The starting design is a 69-residue minibinder that lays two helices against a MarR-type helix-turn-helix protein from Staphylococcus. All structures and outcomes described here come from a structural model and, though plausible, have not been checked by experiment.

Target sequence: MEFTYSYLFRMISHEMKQKADQKLEQFDITNEQGHTLGYLYAHQQDGLTQNDIAKALQRTGPTVSNLLRNLERKKLIYRYVDAQDTRRKNIGLTTSGIKLVEAFTSIFDEMEQTLVSQLSEEENEQMKANLTKMLSSLQ

Starting binder sequence: DKKKRKRELLKQLRQLQKDAQKFFRKGIKKLKKMKDDGDDKEKYIKRIEKSAKFIYFMIFFLELDIADL

Folding the sequences together gives this model.
């Protein structure tokens, strides 16, 4: 039986998620918590306050306060006094928070390698080119 | 009920997609201001790439959860 592209895309995506869930369950974070951790990972050296995070993520103060409290309770972030302004409390990733972001991305890197493991380099390059053309047709 | 849950998840998805786009724009803007030499720029690029990958995979799983409803 020949499958449609729509079916193949859905099945591949679902299989990747199923295999990844077994490894990702250990992280126990929400999507909003994940965004917050990713933002901190990229920008924490800029000295980020709760208000900076709320503005960047377009969230209300109370919503961000709850997100940060939960992440702090999970020991993924910490608060510290700014070196130049003692009234300013910055937020940074703990070592565990950094390891979580990096472990999460490593799992997806592994899933990508598994996905293409039965393709030659040439087949993979052609597949990406063809999929990009298909995407362009829908944009 | 499933319709209400789907609408809530769709709202979350749109917000996460907006956040990701702004995240990329800020990252690119900062990179344009950084000096082209040195390890600091390369380290920042890698942080942006990992953060973006992390965020987009969270969006991807949310999309699948919505599709299952």
């Amino acid at each position: 039986m020949e499958f449609t592209y729509s079916y193949l895309f859905r099945m591949i995506s679902h299989e990747m998620k199923q295999k990844a869930d077994q490894k990702l369950e250990q992280f126990d974070i929400t999507n909003e918590q994940g965004h917050t951790l990713g933002y901190l990972y990229a920008h924490q050296q800029d000295g980020l306050t709760q208000n900076d995070i709320a503005k960047a993520l377009q969230r209300t103060g109370p919503t961000v306060s709850n997100l940060l409290r939960n992440l702090e309770r999970k020991k993924l972030i910490y608060r510290y006094v700014d070196a130049q302004d003692t009234r300013r409390k910055n937020i940074g990733l703990t070592t565990s928070g950094i390891k979580l972001v990096e472990a999460f991305t490593s799992i997806f890197d592994e899933m990508e390698q598994t996905l293409v493991s039965q393709l030659s380099e040439e087949e993979n390059e052609q597949m990406k080119a063809n999929l990009t053309k298909m995407l362009s047709s829908l944009q | 009920d499933k319709k209400k849950r789907k609408r809530e998840l769709l709202k979350q998805l749109r917000q996460l997609q907006k956040d990701a786009q702004k995240f990329f724009r800020k990252g690119i803007k900062k990179l344009k201001k950084m000096k082209d030499d040195g390890d600091d720029k390369e380290k920042y690029i890698k942080r942006i790439e990992k953060s973006a990958k992390f965020i987009y995979f969270m969006i991807f799983f949310l999309e699948l959860d919505i599709a299952d409803l």

On the binder's first helix, Leu16 rests against target His35, and Phe23 against target Tyr39, Ala42 and His43. On its second helix, Phe54 covers target Gly34 and Gly38, while Phe57, Met58, Phe60, Phe61 and Leu64 extend a nonpolar face toward the target's N-terminal region. Binder Lys53 and Asp65 form salt bridges with target Asp109 and Lys17, respectively. Each step modifies the best design so far, called the reference, and is compared with it.

Step 1 puts histidine in place of both Lys11 and Arg47, and the variant is predicted to bind better. On the first helix, Lys11 has no lasting partner, whereas His11 hydrogen-bonds to the backbone of target Leu57 and Gln58 and lies against Gln58 and Arg59. On the second, His47 keeps the arginine's contact with target Tyr41 and adds packing and a backbone hydrogen bond at Ala42. The binder also shifts, gaining a salt bridge from its Glu8 to target Arg59 and losing one from its Lys30 to target Asp46. Compact rings that both pack and hydrogen-bond may suit these sites, though neither substitution can be credited alone. Both enter the reference.

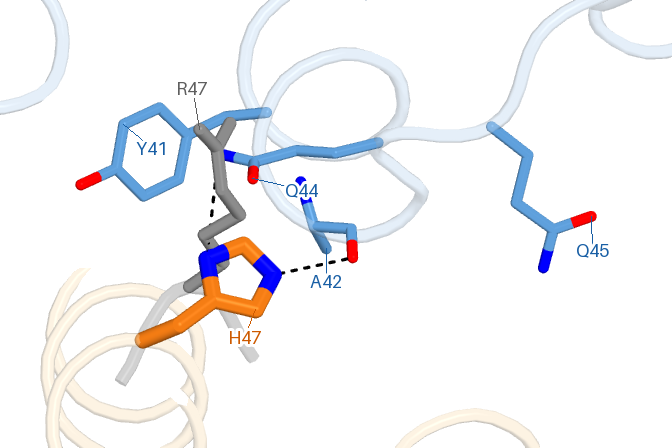
Histidine in place of binder Arg47 near target Tyr41 and Ala42, with the old side chain gray, the new one orange and target residues blue. Throughout, dashed lines are the polar contacts of just the one model drawn; the text goes by what most predictions agree on, which may be fewer bonds.

With arginine in place of Lys53 and methionine in place of Phe57, step 2 comes out behind in the prediction. Arg53 preserves the salt bridge to target Asp109 but no longer packs against it. Met57 reaches target Phe104 and Phe108 while giving up the ring's contacts with Ala20, Leu24 and Met111. Reduced nonpolar coverage is a plausible cause, although this step does not separate the substitutions.

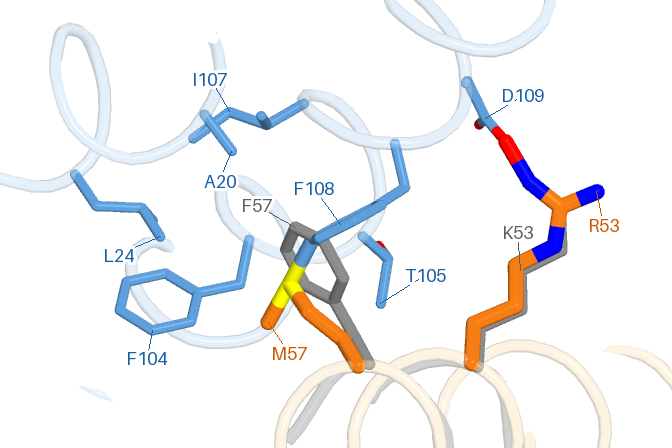
Arginine in place of binder Lys53 and methionine in place of Phe57, with target Phe104, Thr105, Phe108 and Asp109.

Histidine in place of Leu16, in step 3, is predicted to be severely damaging. The leucine sits against target His35, and the variant has no reliable modelled placement. The site may need a nonpolar partner for the target's imidazole, a role that a second polar ring would fill poorly.

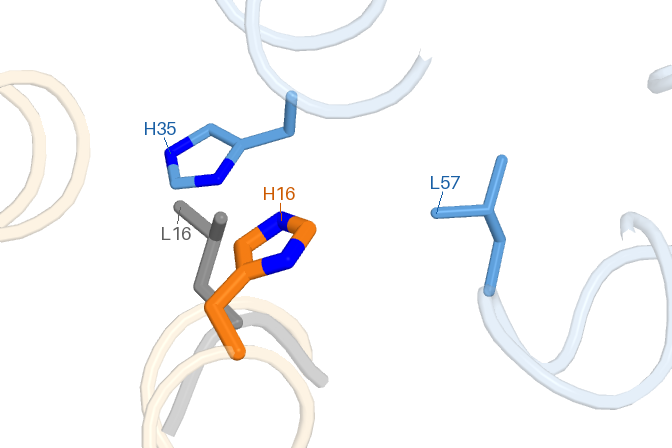
Histidine in place of binder Leu16, with target His35 and Leu57.

Step 4 has leucine in place of Phe54 and is predicted to bind far worse. The phenyl ring lies over target Gly34 and Gly38, bordered by Val101, Phe104 and Thr105; with leucine, the model finds no convincing complex. Glycines leave a helix surface open, and a broad, flat ring probably covers it better than a smaller, branched side chain.

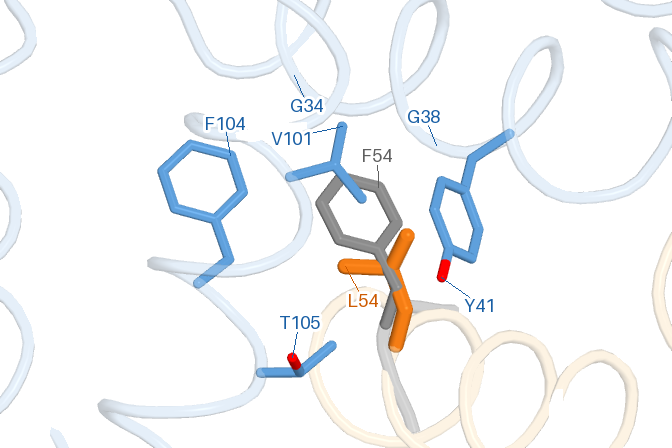
Leucine in place of binder Phe54, among target Gly34, Gly38, Val101 and Phe104.

In step 5, phenylalanine in place of Met58 is predicted to be very harmful. Methionine runs along target Asn31, Gly34 and His35, one helical turn from binder Phe54. The variant cannot be positioned with confidence, perhaps because a rigid ring cannot follow a surface that a slender, flexible chain fits.

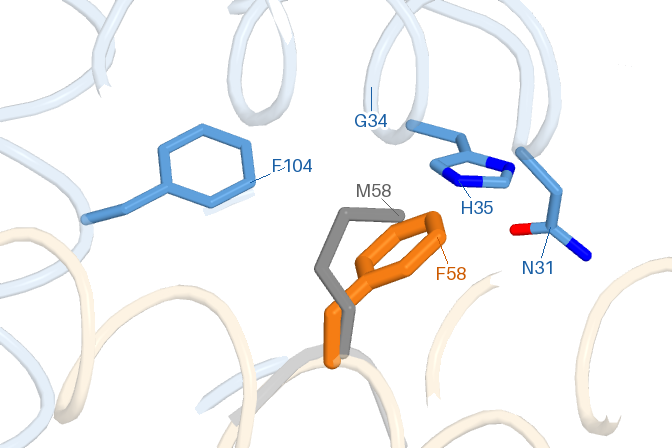
Phenylalanine in place of binder Met58, beside target Asn31, Gly34 and His35.

Step 6 introduces tyrosine in place of both Phe23 and Phe54, and comes out far behind in the prediction. Tyr23 touches target Ala42 and His43 as before. Tyr54 gains a hydrogen bond to the backbone of target Gly34 but loses contact with Thr105. Elsewhere, binder Glu8 and His11 let go of target Arg59. A hydroxyl may disturb the close fit at position 54 despite its new bond, but a cost at position 23 cannot be excluded.

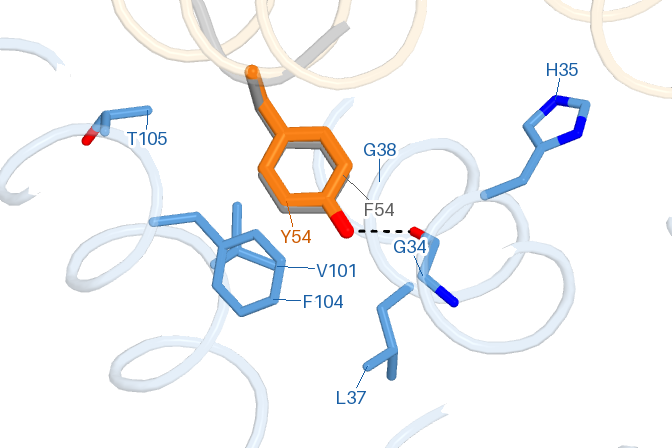
Tyrosine in place of binder Phe54, with target Gly34, Gly38, Phe104 and Thr105.

Tyrosine in place of Phe60, in step 7, gives a design predicted to bind much worse. Phe60 leans on target Ser13 from the later part of the second helix, and the variant yields no dependable arrangement. The added hydroxyl might be hard to accommodate, but the original contact does not explain so large an effect.

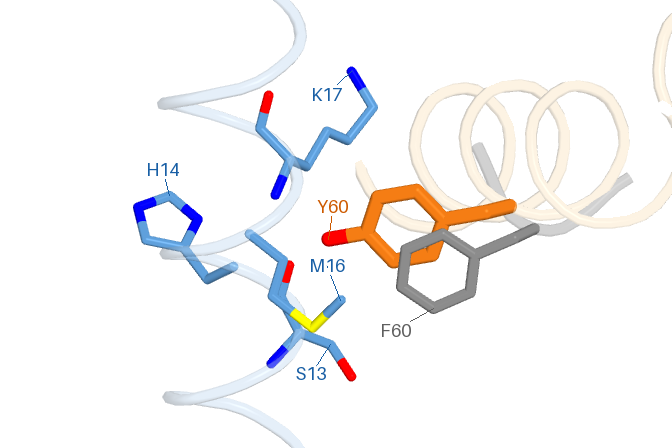
Tyrosine in place of binder Phe60, overlaid on the earlier design's pose near target Ser13, Met16 and Lys17.

Step 8 tries isoleucine in place of Phe54, which is predicted to be highly damaging. The ring's packing across target Gly34, Gly38 and their neighbors gives way to an uncertain placement. As with leucine, the result suggests that hydrophobicity is not enough here without the size and flatness of phenylalanine.

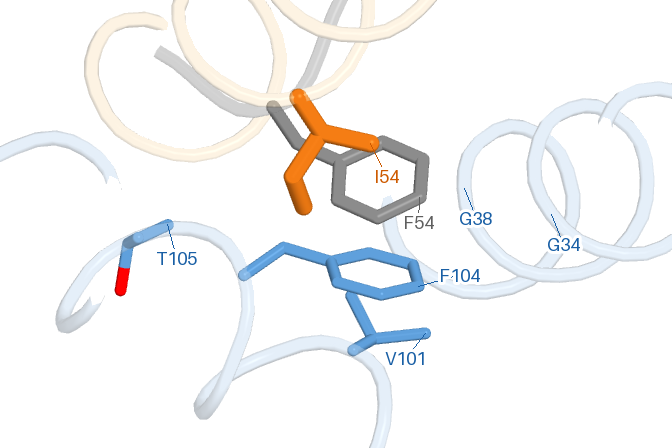
Isoleucine in place of binder Phe54, among target Gly34, Gly38, Val101 and Phe104.

The prediction for step 9, asparagine in place of His47, puts the variant far behind. Histidine packs against target Tyr41 and Ala42 and bonds to the latter's backbone, while the asparagine design has no well-defined binding mode. An amide can also donate a hydrogen bond, so the ring's reach or packing surface may be what is missing.

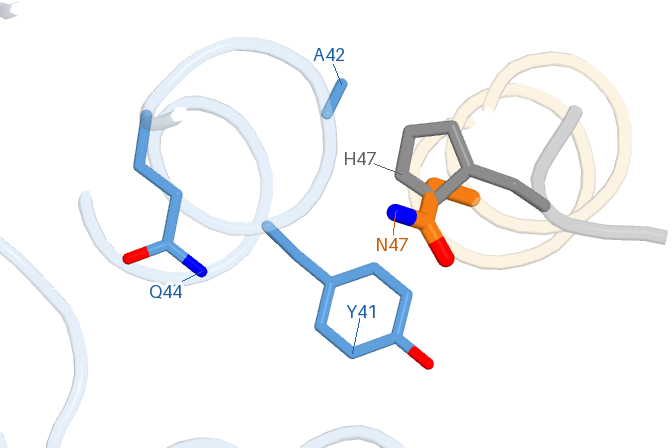
Asparagine in place of binder His47, near target Tyr41, Ala42 and Gln44.

Step 10 places methionine in place of Phe57 on its own, and is predicted to bind worse. Of the ring's target partners, Ala20, Leu24, Phe104, Phe108 and Met111, only Phe108 remains. Other contacts rearrange: binder Asp65 gains a hydrogen bond to target Asn31, and binder Glu8 loses its salt bridge. This substitution is thus enough to incur a penalty without the arginine of step 2, probably because methionine spans less of the nonpolar patch.

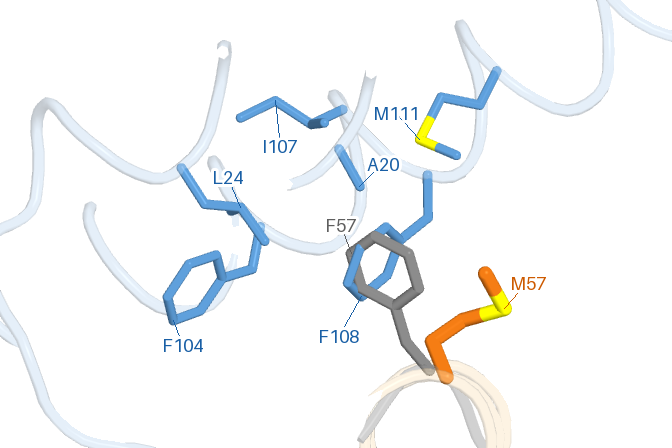
Methionine in place of binder Phe57, with target Ala20, Leu24, Phe104, Phe108 and Met111.

In step 11, leucine in place of both Phe57 and Phe60 is predicted to be harmful. Leu57 retains target Phe104, Phe108 and Met111 but no longer reaches Ala20 or Leu24, and position 60 trades target Ser13 for Lys17. Shorter reach at position 57 would agree with the methionine result, though either leucine could be responsible.

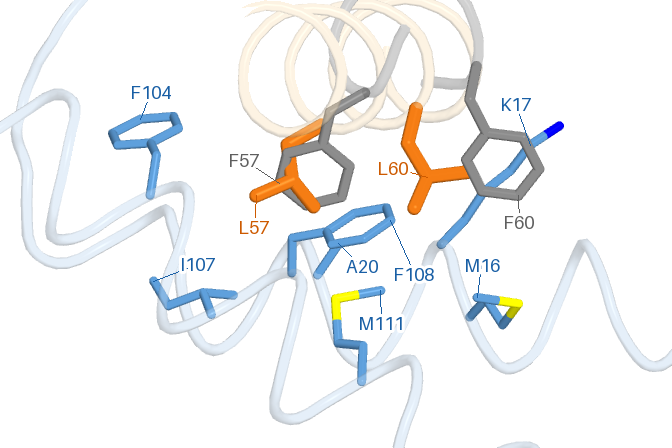
Leucine in place of binder Phe57 and Phe60, with target Lys17, Ala20, Phe104 and Phe108.

Step 12 combines alanine in place of Gln12 with glycine in place of Asp19, and predicted binding is far worse. In the reference, Gln12 lies against target Glu32, while Asp19 hydrogen-bonds to target His35 and touches Tyr39. No trustworthy complex emerges for the variant. Removing these polar side chains could explain this, as could glycine's tendency to loosen a helix. The reference is still the design from step 1.

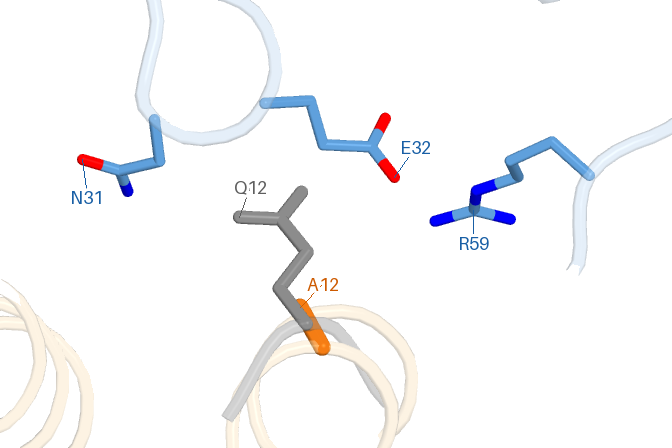
Alanine in place of binder Gln12, overlaid on the earlier design's pose near target Asn31, Glu32 and Arg59.

Valine in place of Leu62, in step 13, is predicted to be advantageous. Either side chain only grazes target Asn31 from the second helix. Binder Gln12 gains a hydrogen bond to that asparagine, while binder Phe57 loses contact with target Ala20 and Met111. A smaller residue at the rim may let its neighbors settle differently, but the contacts give no clear explanation. Val62 is carried forward.

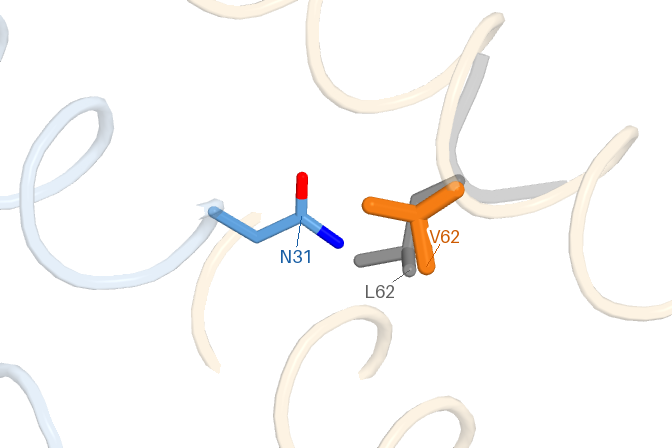
Valine in place of binder Leu62, beside target Asn31.

Step 14, isoleucine in place of Leu64, is predicted to be tolerated, with essentially no change. Near the end of the second helix, leucine touches target Ser13 and Lys17, and isoleucine keeps only Lys17. A salt bridge from binder Lys26 to target Asp46 also disappears, suggesting that these peripheral contacts matter little. The reference keeps Leu64.

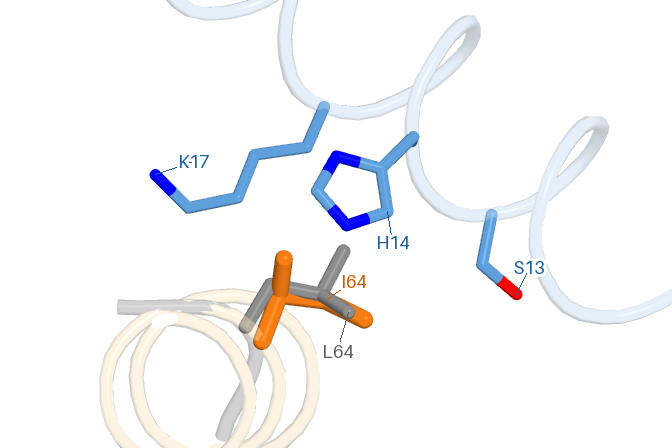
Isoleucine in place of binder Leu64, near target Ser13, His14 and Lys17.

With arginine in place of Gln15 and phenylalanine in place of Val62, step 15 comes out far behind in the prediction. Gln15 rests on target Leu57 and Gln58; Arg15 bonds to the Leu57 backbone but brings positive charge close to target Arg59. Phe62 presses on target Asn31, which valine hardly reaches. Binder His11 and Gln12 lose their hydrogen bonds to target Leu57 and Asn31, respectively, although binder Asp65 gains one to Asn31. Charge repulsion, crowding or both may outweigh the new contacts, and neither substitution is kept.

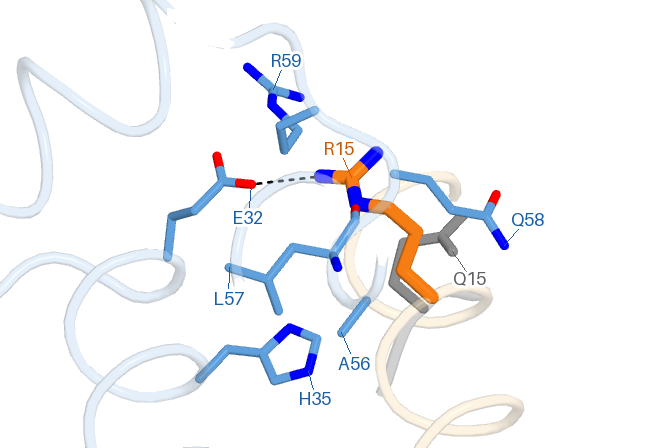
Arginine in place of binder Gln15, with target Leu57, Gln58 and Arg59.

In step 16, methionine in place of Phe61 is predicted to be helpful. Both residues pack against target Lys17 and Ala20, but methionine touches Asp21 where the ring touches Leu24. A flexible chain may conform better to this partly charged stretch of target helix. Met61 joins the reference.

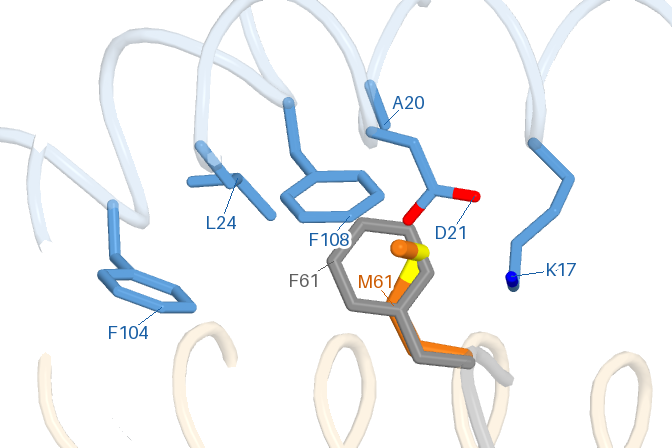
Methionine in place of binder Phe61, along target Lys17, Ala20, Asp21 and Leu24.

Tryptophan in place of Phe60, in step 17, comes out about level in the prediction. Phe60 now rests on target Met16, and the larger indole adds Lys17, Ala20 and Met111, while binder Met61 loses target Asp21. The wider contact brings no evident benefit, so Phe60 stays. Bulk alone seems unlikely to explain the tyrosine result of step 7, although the reference has changed since then.

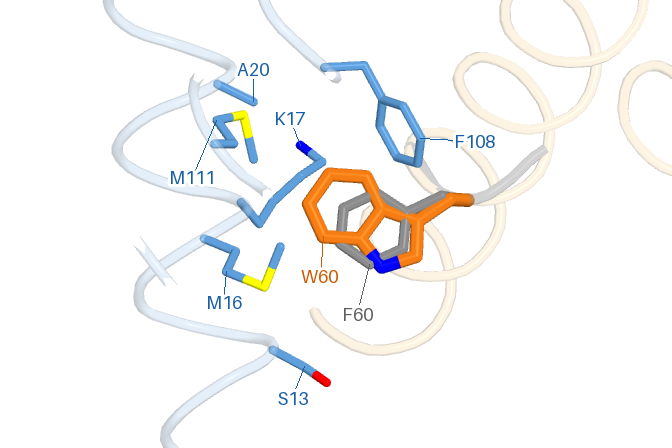
Tryptophan in place of binder Phe60, with target Met16, Lys17, Ala20 and Met111.

The best design overall is that of step 16, which carries His11, His47, Met61 and Val62. Its interface is modelled with confidence, and it is predicted to bind far better than the starting design.

Final binder sequence: DKKKRKRELLHQLRQLQKDAQKFFRKGIKKLKKMKDDGDDKEKYIKHIEKSAKFIYFMIFMVELDIADL

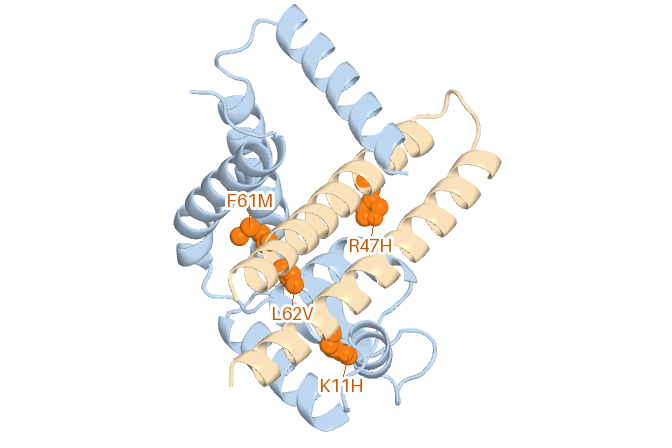
The whole final complex, with the target pale blue, the binder pale orange and side chains that differ from the start as orange spheres.

Against this target, the predictions favor a closely fitted nonpolar center flanked by hydrogen bonds and salt bridges. The center calls for phenylalanine at binder position 54 over target Gly34 and Gly38, flexible methionine at 58, leucine at 16 against target His35, and preferably phenylalanine at 57. Around it, they favor histidines at binder positions 11 and 47, introduced together, that reach the target backbone. The best design also retains polar Gln12 and Asp19, and pairs its Glu8, Lys50, Lys53 and Asp65 with target Arg59, Glu102, Asp109 and Lys17. Methionine is preferred to phenylalanine at binder position 61 and valine to leucine at 62, while 60 accepts tryptophan and 64 accepts isoleucine.

The predictions disfavor branched aliphatic residues at binder position 54, histidine at 16, phenylalanine at 58, asparagine at 47, methionine at 57 and tyrosine at 60. Paired substitutions argue less directly against a hydroxyl at 23 or 54, stripping the side chains at 12 and 19, and positive charge at 15 or bulk at 62. Throughout, a side chain's fit to its site appears to count for more than simply adding contacts.